Designing a minibinder against an Ignavibacterium TPR repeat protein

The target is a TPR repeat protein from Ignavibacterium, possibly a single domain of it. The site lies mainly on its helices, where aromatic side chains sit among charged ones.

Target sequence: MQALNGLKEFSLNDPAQKRKLAEFYNYKGVEQADEGNLMEALNYFNKALQIDPMCKEALFNRATIKADLGEFEEARKDFYKIGKINLQEKSDNPIQSFITNQTPKINFF

The starting minibinder, 90 residues long: DIRPQVDYVKGALQLLRKLKEAIKEGASEEEIEKRFKIIKVQIKVAIELIDEEIKDGDEKLKALKKVLEDALELPVSEAIEFGERVLAKI

A model of the two together, with the target as the first chain:
């Protein structure tokens, strides 16, 4: 993977590259949250969602931090978006190949 | 015949199962309460998603919605047992 300064070219027009970039920022957010840096984690999750608004892992992680901070209505909005994305994916992919791959998530529980 | 709304409900109720495991591992009362509040937020989202898709004659989704609404009124230990029974049926 090229340095961050070169990532713009990969993220502009390719949905797969956008997903990879969003997953990278989600991973950085999880690292910050695990170190207790909740505001920095939120910044990374926001960046992931600017790149890919459909990144369910970033939505889940952001909702989790918002709920931890007592912002339950804002957390609900993020969880609701996950639900809508799941509905869309079932409509677009009636037959799904089995994937056990998991994007990193905050150890919420 | 798996409906997307049912999949979301399964995910939300499985968090209760994970909370049961955390209780077994000695989670503090404060941690349990905090996690249960978040799980209830996810149950409310599930109800909202079901409401958007219910049509006349969809008795299974209506029944699932009612079951979830009842779960919101339960204390955590009862909600966990209830969630396990619901998961076994869907």
């Amino acid at each position: 993977m090229q340095a961050l300064n070169g990532l713009k070219e990969f993220s502009l027009n390719d949905p797969a590259q956008k997903r990879k970039l969003a997953e990278f920022y989600n991973y950085k957010g999880v690292e910050q949250a695990d170190e207790g840096n909740l505001m920095e984690a939120l910044n990374y999750f926001n960046k992931a969602l600017q790149i890919d608004p459909m990144c369910k892992e970033a939505l889940f992680n952001r909702a989790t931090i918002k709920a931890d901070l007592g912002e339950f209505e804002e957390a609900r909005k993020d969880f609701y978006k996950i639900g809508k994305i799941n509905l869309q994916e079932k409509s677009d992919n009636p037959i799904q190949s089995f994937i056990t791959n998991q994007t990193p998530k905050i150890n919420f529980f | 015949d798996i409906r997307p709304q049912v999949d979301y409900v399964k995910g939300a109720l499985q968090l209760l199962r994970k909370l049961k495991e955390a209780i077994k591992e000695g989670a503090s009362e404060e941690e349990i309460e905090k996690r249960f509040k978040i799980i209830k937020v996810q149950i409310k989202v599930a109800i909202e998603l079901i409401d958007e898709e219910i049509k006349d004659g969809d008795e299974k989704l209506k029944a699932l919605k009612k079951v979830l609404e009842d779960a919101l009124e339960l204390p955590v230990s009862e909600a966990i047992e209830f969630g396990e029974r619901v998961l076994a049926k869907i």

All structures and binding outcomes here are computed predictions, and none has been measured in an experiment.

At the start, the binder's second helix runs along the target from D68, past F72, R76, F79 and Y80, to K84. Its first helix adds contacts with target G83, L87 and F109. Each round alters the running best, initially this design, and only improvements are carried forward.

Round 1 replaces V with I at position 45, and the variant is predicted to bind more weakly. In the binder's second helix, V45 rests against target R76, F79 and Y80. With isoleucine the binder cannot be placed reliably, which suggests little room for an extra carbon.

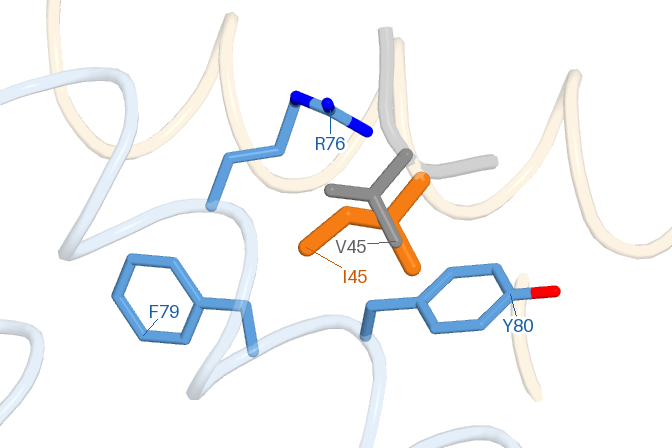
V to I at position 45 beside target R76, F79 and Y80, with the old side chain gray, the new one orange and target residues blue. Only one of the repeated predictions is pictured each time, with dashes for its possible hydrogen bonds; the text counts only contacts that most of the models share.

Round 2, E to R at position 48, gives a poorer predicted binder. Binder E48 forms a salt bridge with target R76 and lies against Y80, while the variant has no dependable placement. Setting one arginine opposite another probably turns attraction into repulsion.

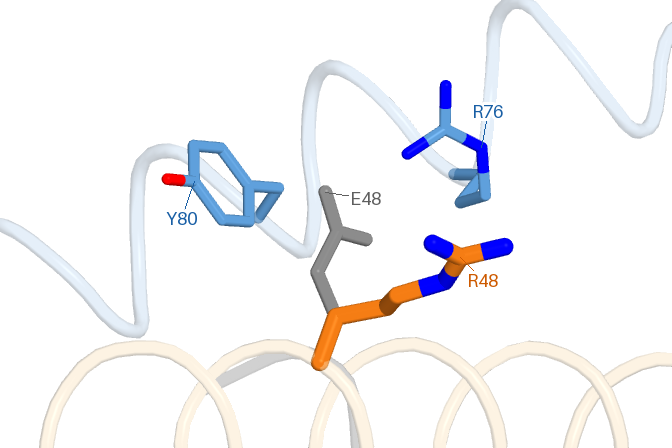
E to R at position 48 near target R76 and Y80, with the variant overlaid on the earlier pose.

Round 3 combines P to I at position 4 with Q to V at position 5, and the pair is predicted to be damaging. Both original residues, early in the first helix, touch target L87. Greasier side chains might seem to suit a leucine, yet the complex becomes uncertain. The contacts do not explain why, or which replacement is responsible.

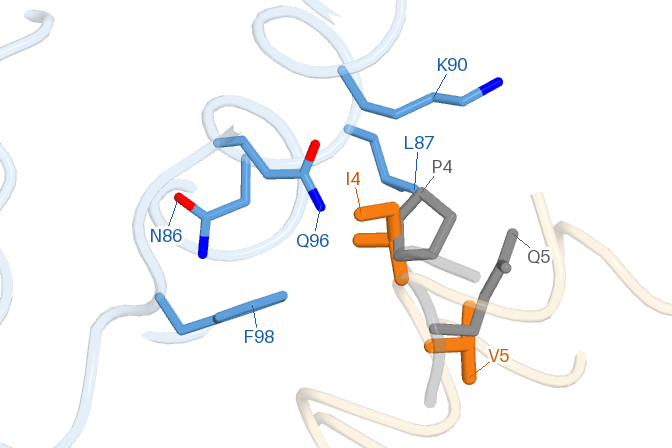
P to I at position 4 and Q to V at position 5, with target N86, L87, K90, Q96 and F98.

In round 4, L to P at position 49 weakens predicted binding. Binder L49 fits against target Y80, G83 and K84, and no clear binding mode survives its replacement. Proline offers less nonpolar surface and lacks the backbone NH a helix needs, so it may also distort the second helix.

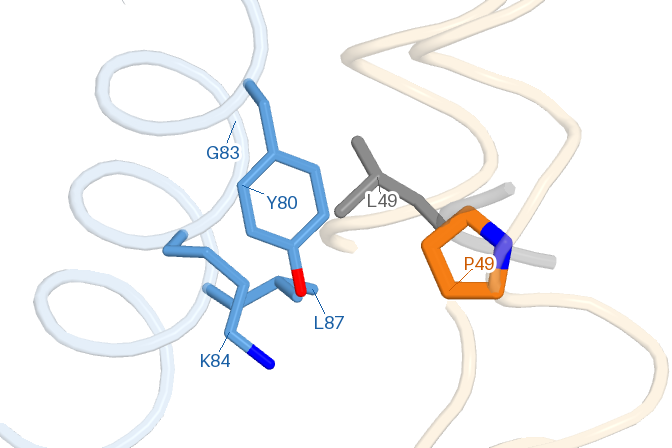
L to P at position 49, overlaid on the earlier pose, with target Y80, G83, K84 and L87.

Round 5 makes the replacement K to R at position 44, and the design is predicted to bind more tightly. Neither side chain holds a consistent contact with the target from this second-helix position, so the contacts leave the gain unexplained. The R44 variant becomes the running best.

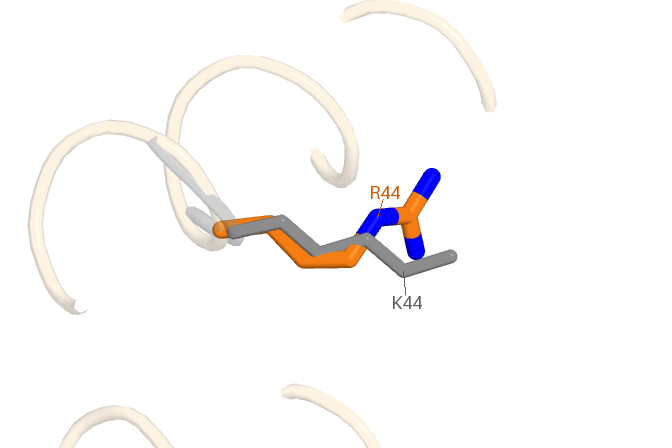
K to R at position 44, with no target residue near enough to draw.

Round 6 pairs D to K at position 7 with V to A at position 41 and yields a much poorer predicted binder. Binder D7, in the first helix, has no regular partner, whereas V41 sits among target F72, R76 and F79. The variant's placement is uncertain. Alanine may underfill that aromatic patch, but the charge reversal could also be to blame.

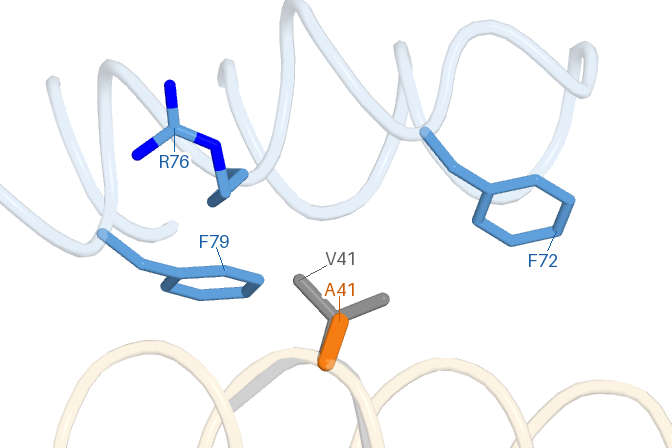
V to A at position 41, overlaid on the earlier pose, with target F72, R76 and F79.

V to L at position 45, in round 7, is predicted to be severely damaging. Valine's fit against target F79 and Y80 gives way to an unresolved complex. Leucine and isoleucine branch differently and both lose ground, so their shared extra bulk is the likely cause.

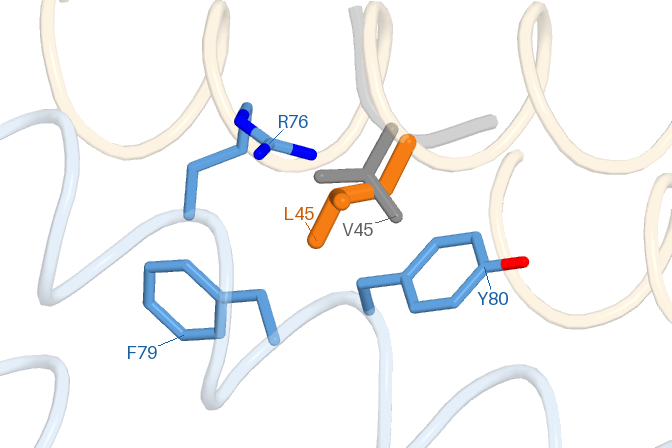
V to L at position 45 beside target R76, F79 and Y80, superimposed on the earlier pose.

With L to W at position 49, the round 8 variant is predicted to bind far more weakly. Leucine lies over target G83, between Y80 and K84, where glycine's lack of a side chain leaves some space. Tryptophan gives no trustworthy arrangement, perhaps because its rigid rings exceed that space.

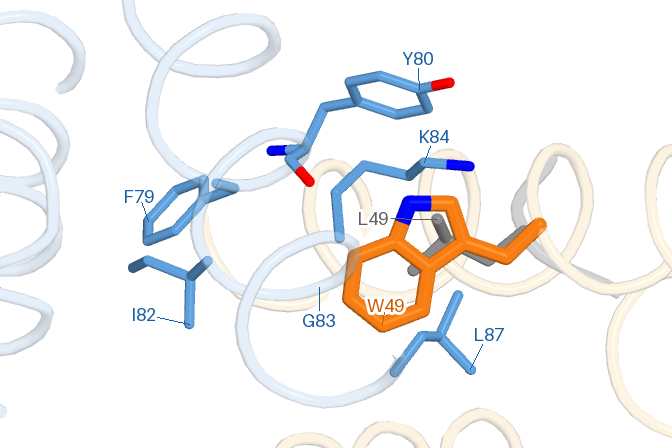
L to W at position 49, superimposed on the earlier pose, with target residues including Y80, G83 and K84.

Round 9 tries Y to A at position 8, and predicted binding falls sharply. Binder Y8 reaches from the first helix to target G83. With alanine the binder has no well-defined position, plausibly because a methyl group cannot span the gap.

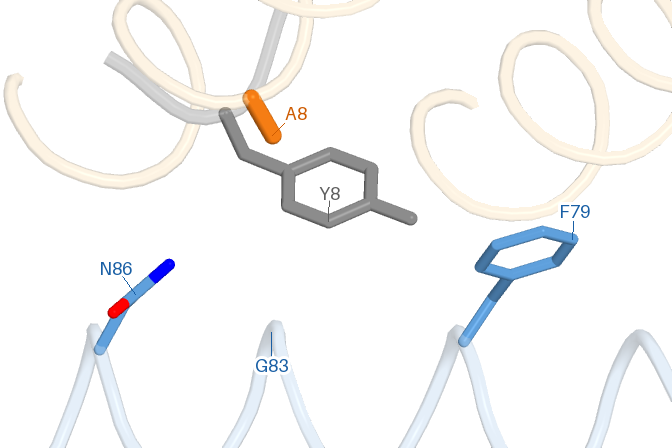
Y to A at position 8, with target F79, G83 and N86.

Round 10, D to T at position 7, also produces a far poorer predicted binder. The complex becomes uncertain although binder D7 has no persistent target contact to lose, so the cause is unclear. This sensitivity is a further reason not to pin round 6 on position 41 alone.

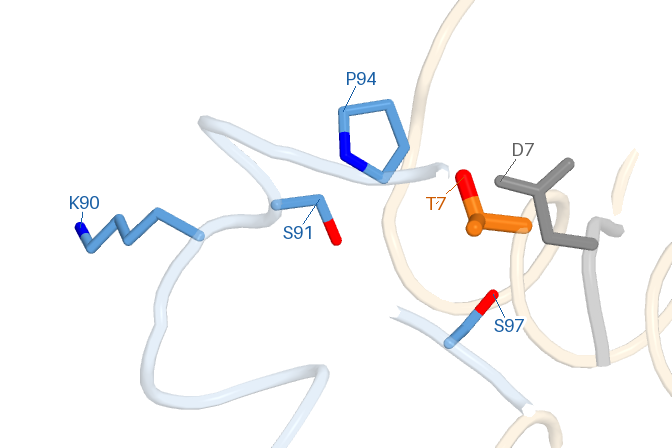
D to T at position 7, with target K90, S91, P94 and S97.

In round 11, E to Q at position 52 is predicted to be damaging. From the second helix, binder E52 leans on target Y80, hydrogen bonds to it and forms a salt bridge with K84. Glutamine has a similar shape and can still hydrogen bond, yet yields no reliable complex, pointing to a need for the negative charge.

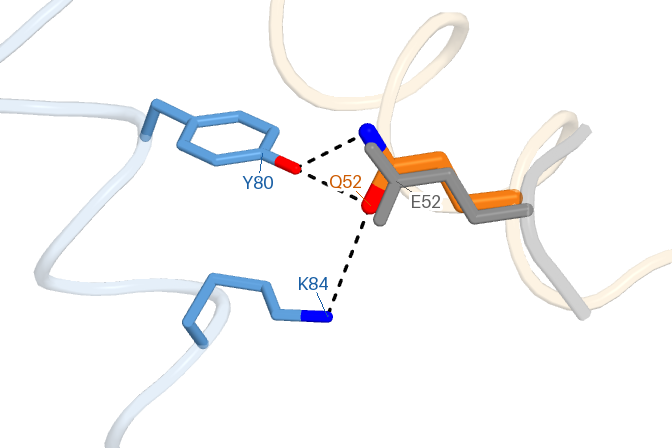
E to Q at position 52, with target Y80 and K84.

Round 12 introduces V to I at position 41 and gives a better predicted binder. Isoleucine meets the same target residues as valine, F72, R76 and F79, and probably fills the space between the phenylalanines more completely. The same added carbon thus has opposite effects one helical turn apart, at 41 and 45. I41 joins R44 in the running best.

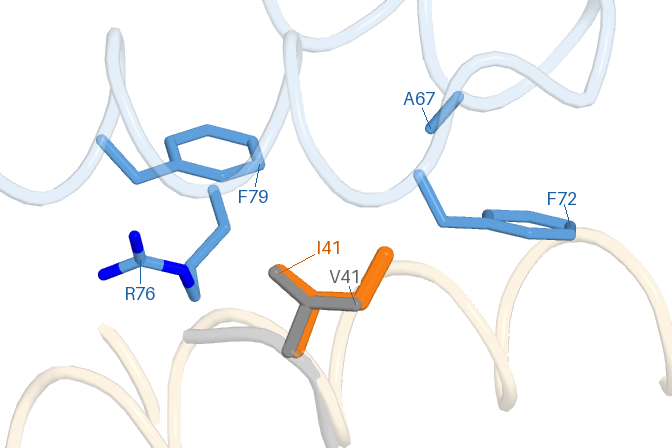
V to I at position 41, with target A67, F72, R76 and F79.

Round 13 combines K to R at position 34 with V to A at position 45, and the result is predicted to bind far more tightly. In the second helix, binder R34 keeps lysine's salt bridge to target D68, though not its close packing. Binder A45 still touches target F79 and Y80, and I41 now also reaches target A75. A smaller residue at 45 may let the helix settle closer, consistent with rounds 1 and 7, but neither replacement is tested alone. Both are carried forward.

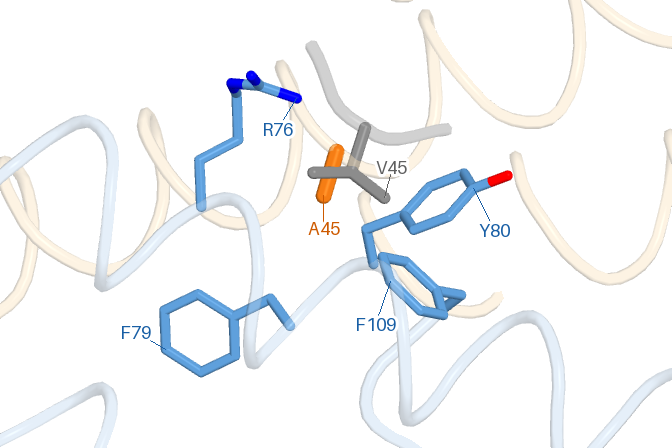
V to A at position 45, with target R76, F79, Y80 and F109.

I to E at position 41, in round 14, is predicted to be highly damaging. Glutamate stays against target F72 and F79 and gains a salt bridge with R76, but loses A75, while binder R44 comes close to the like-charged target R76. The new ion pair apparently cannot offset that repulsion and the cost of burying a carboxylate between aromatic rings.

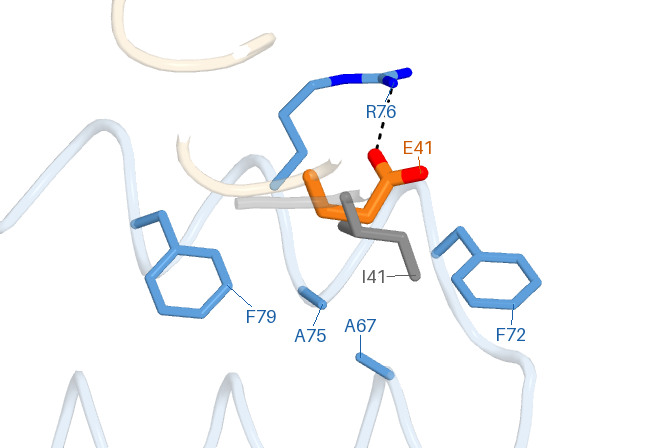
I to E at position 41, with target A67, F72, A75, R76 and F79.

Round 15 repeats E to R at position 48 on the present running best, and predicted binding is much weaker. As in round 2, glutamate's contacts with target R76 and Y80 give way to an uncertain complex. The gains elsewhere seem unable to compensate for reversing this charge.

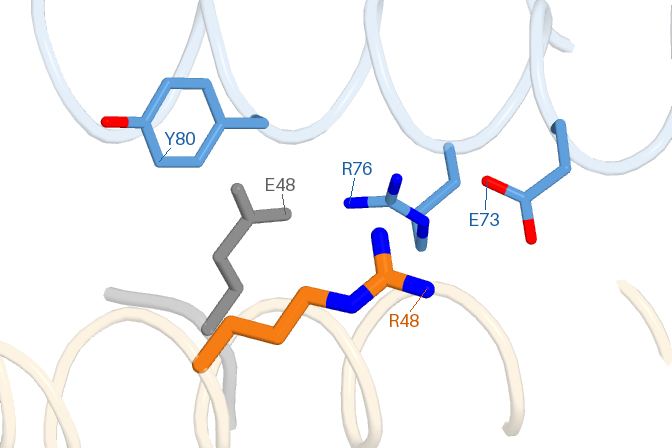
E to R at position 48, overlaid on the earlier pose, with target E73, R76 and Y80.

Round 16 makes R to K at position 34 and E to W at position 48, giving a much poorer predicted binder. The binder shifts, and W48 lies against target I82, G83 and N86 instead of R76 and Y80. Binder K34 has no lasting partner, and K37 leaves target F72. Losing the salt bridges to target D68 and R76 probably matters. Since lysine reaches D68 in earlier designs, tryptophan is the likelier cause, though it is not isolated.

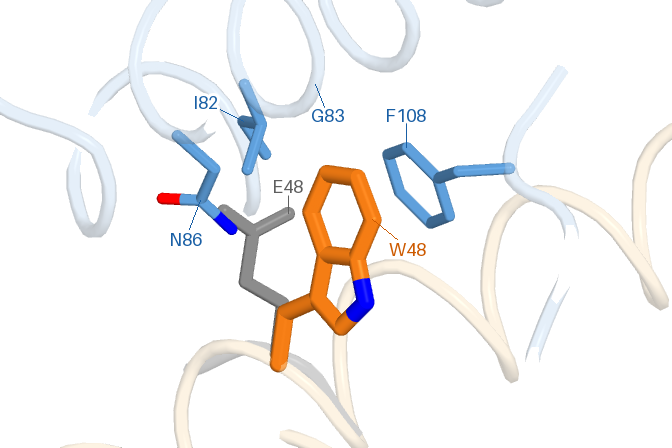
E to W at position 48 near target I82, G83, N86 and F108, with the old binder overlaid on the new pose.

In round 17, E to L at position 53 is predicted to be tolerated, with binding about unchanged. Binder E53, in the second helix, has no regular target contact, and leucine only grazes target L87. The position appears too peripheral to add much, and the running best keeps E53.

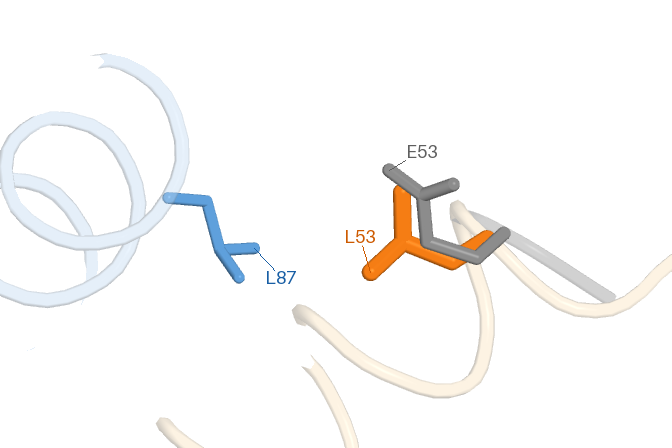
E to L at position 53 near target L87, with the old binder overlaid on the new pose.

Round 18, Y to I at position 8, is predicted to be advantageous. By now binder Y8 only brushes target G83 and L87. With isoleucine the binder shifts, and I8 nestles against target L87 and the loop residues P94 and I95. A compact, branched side chain seems to suit this nonpolar cluster while supplying bulk that alanine lacks. I8 enters the running best.

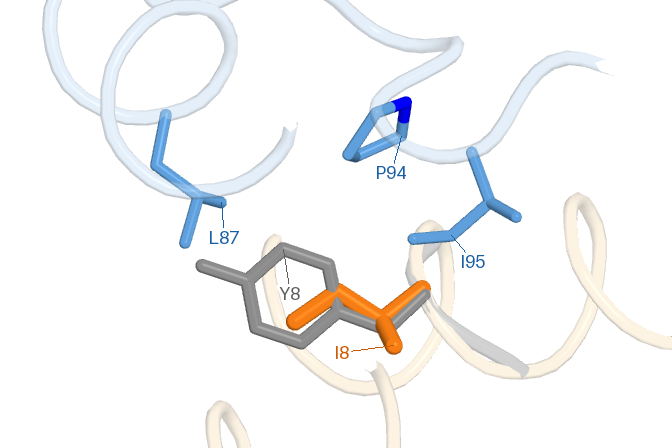
Y to I at position 8 near target L87, P94 and I95, with the old binder superimposed on the new pose.

Round 19 couples K to E at position 18 with Q to A at position 42, and the variant is predicted to bind far more weakly. Position 18, in the first helix, makes no stable target contact with either residue. In the second helix, A42 touches target F79 as glutamine does, but the binder adopts a different pose. These contacts neither explain the loss nor separate the replacements, and neither is kept.

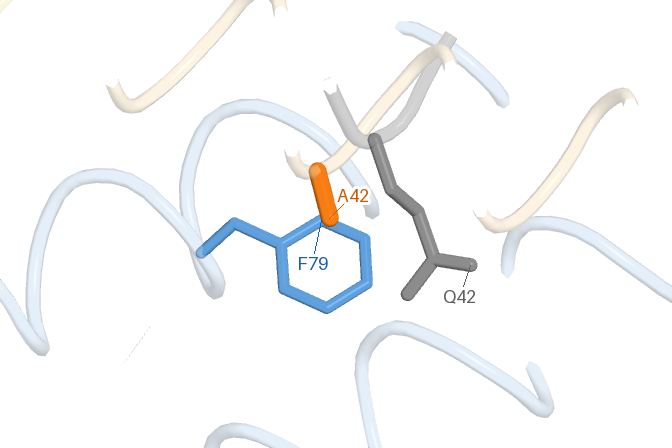
Q to A at position 42 near target F79, with the old binder superimposed on the new pose.

The best design overall is that of round 18, carrying I8, R34, I41, R44 and A45. It is a far better predicted binder than the start, and its interface is modelled with confidence.

Final sequence: DIRPQVDIVKGALQLLRKLKEAIKEGASEEEIERRFKIIKIQIRAAIELIDEEIKDGDEKLKALKKVLEDALELPVSEAIEFGERVLAKI

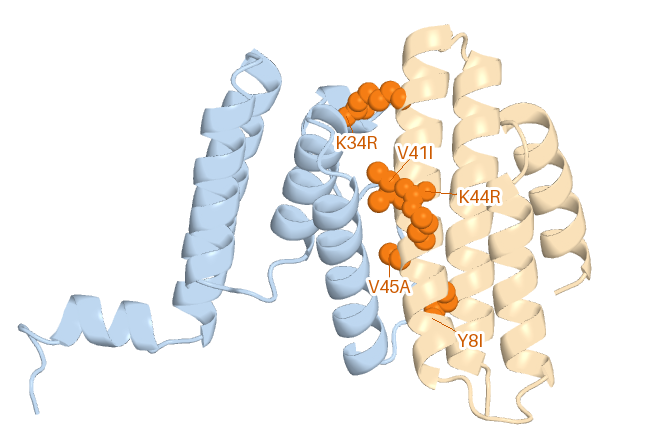
The whole final complex, with the target pale blue, the binder pale orange and side chains that differ from the start as orange spheres.

The predictions favor a binder helix whose nonpolar center is sized closely to target F72, F79 and Y80. That means isoleucine at binder position 41, leucine at 49 over target G83, and a small residue at 45, where alanine does best in combination with R34. Complementary charges flank this center, with binder R34 facing target D68, E48 facing R76, and E52 facing K84 while hydrogen bonding to Y80. On the first helix, they favor a branched nonpolar residue at 8 against target L87, P94 and I95. Binder D7 and R44 are also worth keeping, for less clear reasons, although in the final complex D7 meets target D92 and P94, and R44 lies against target R76.

The predictions disfavor side chains larger than valine at binder position 45, a carboxylate at 41, proline or tryptophan at 49, alanine at 8, and loss of the negative charge at 48 or 52. The replacements at 4 and 5, and at 18 and 42, are disfavored as pairs, with their individual effects unknown.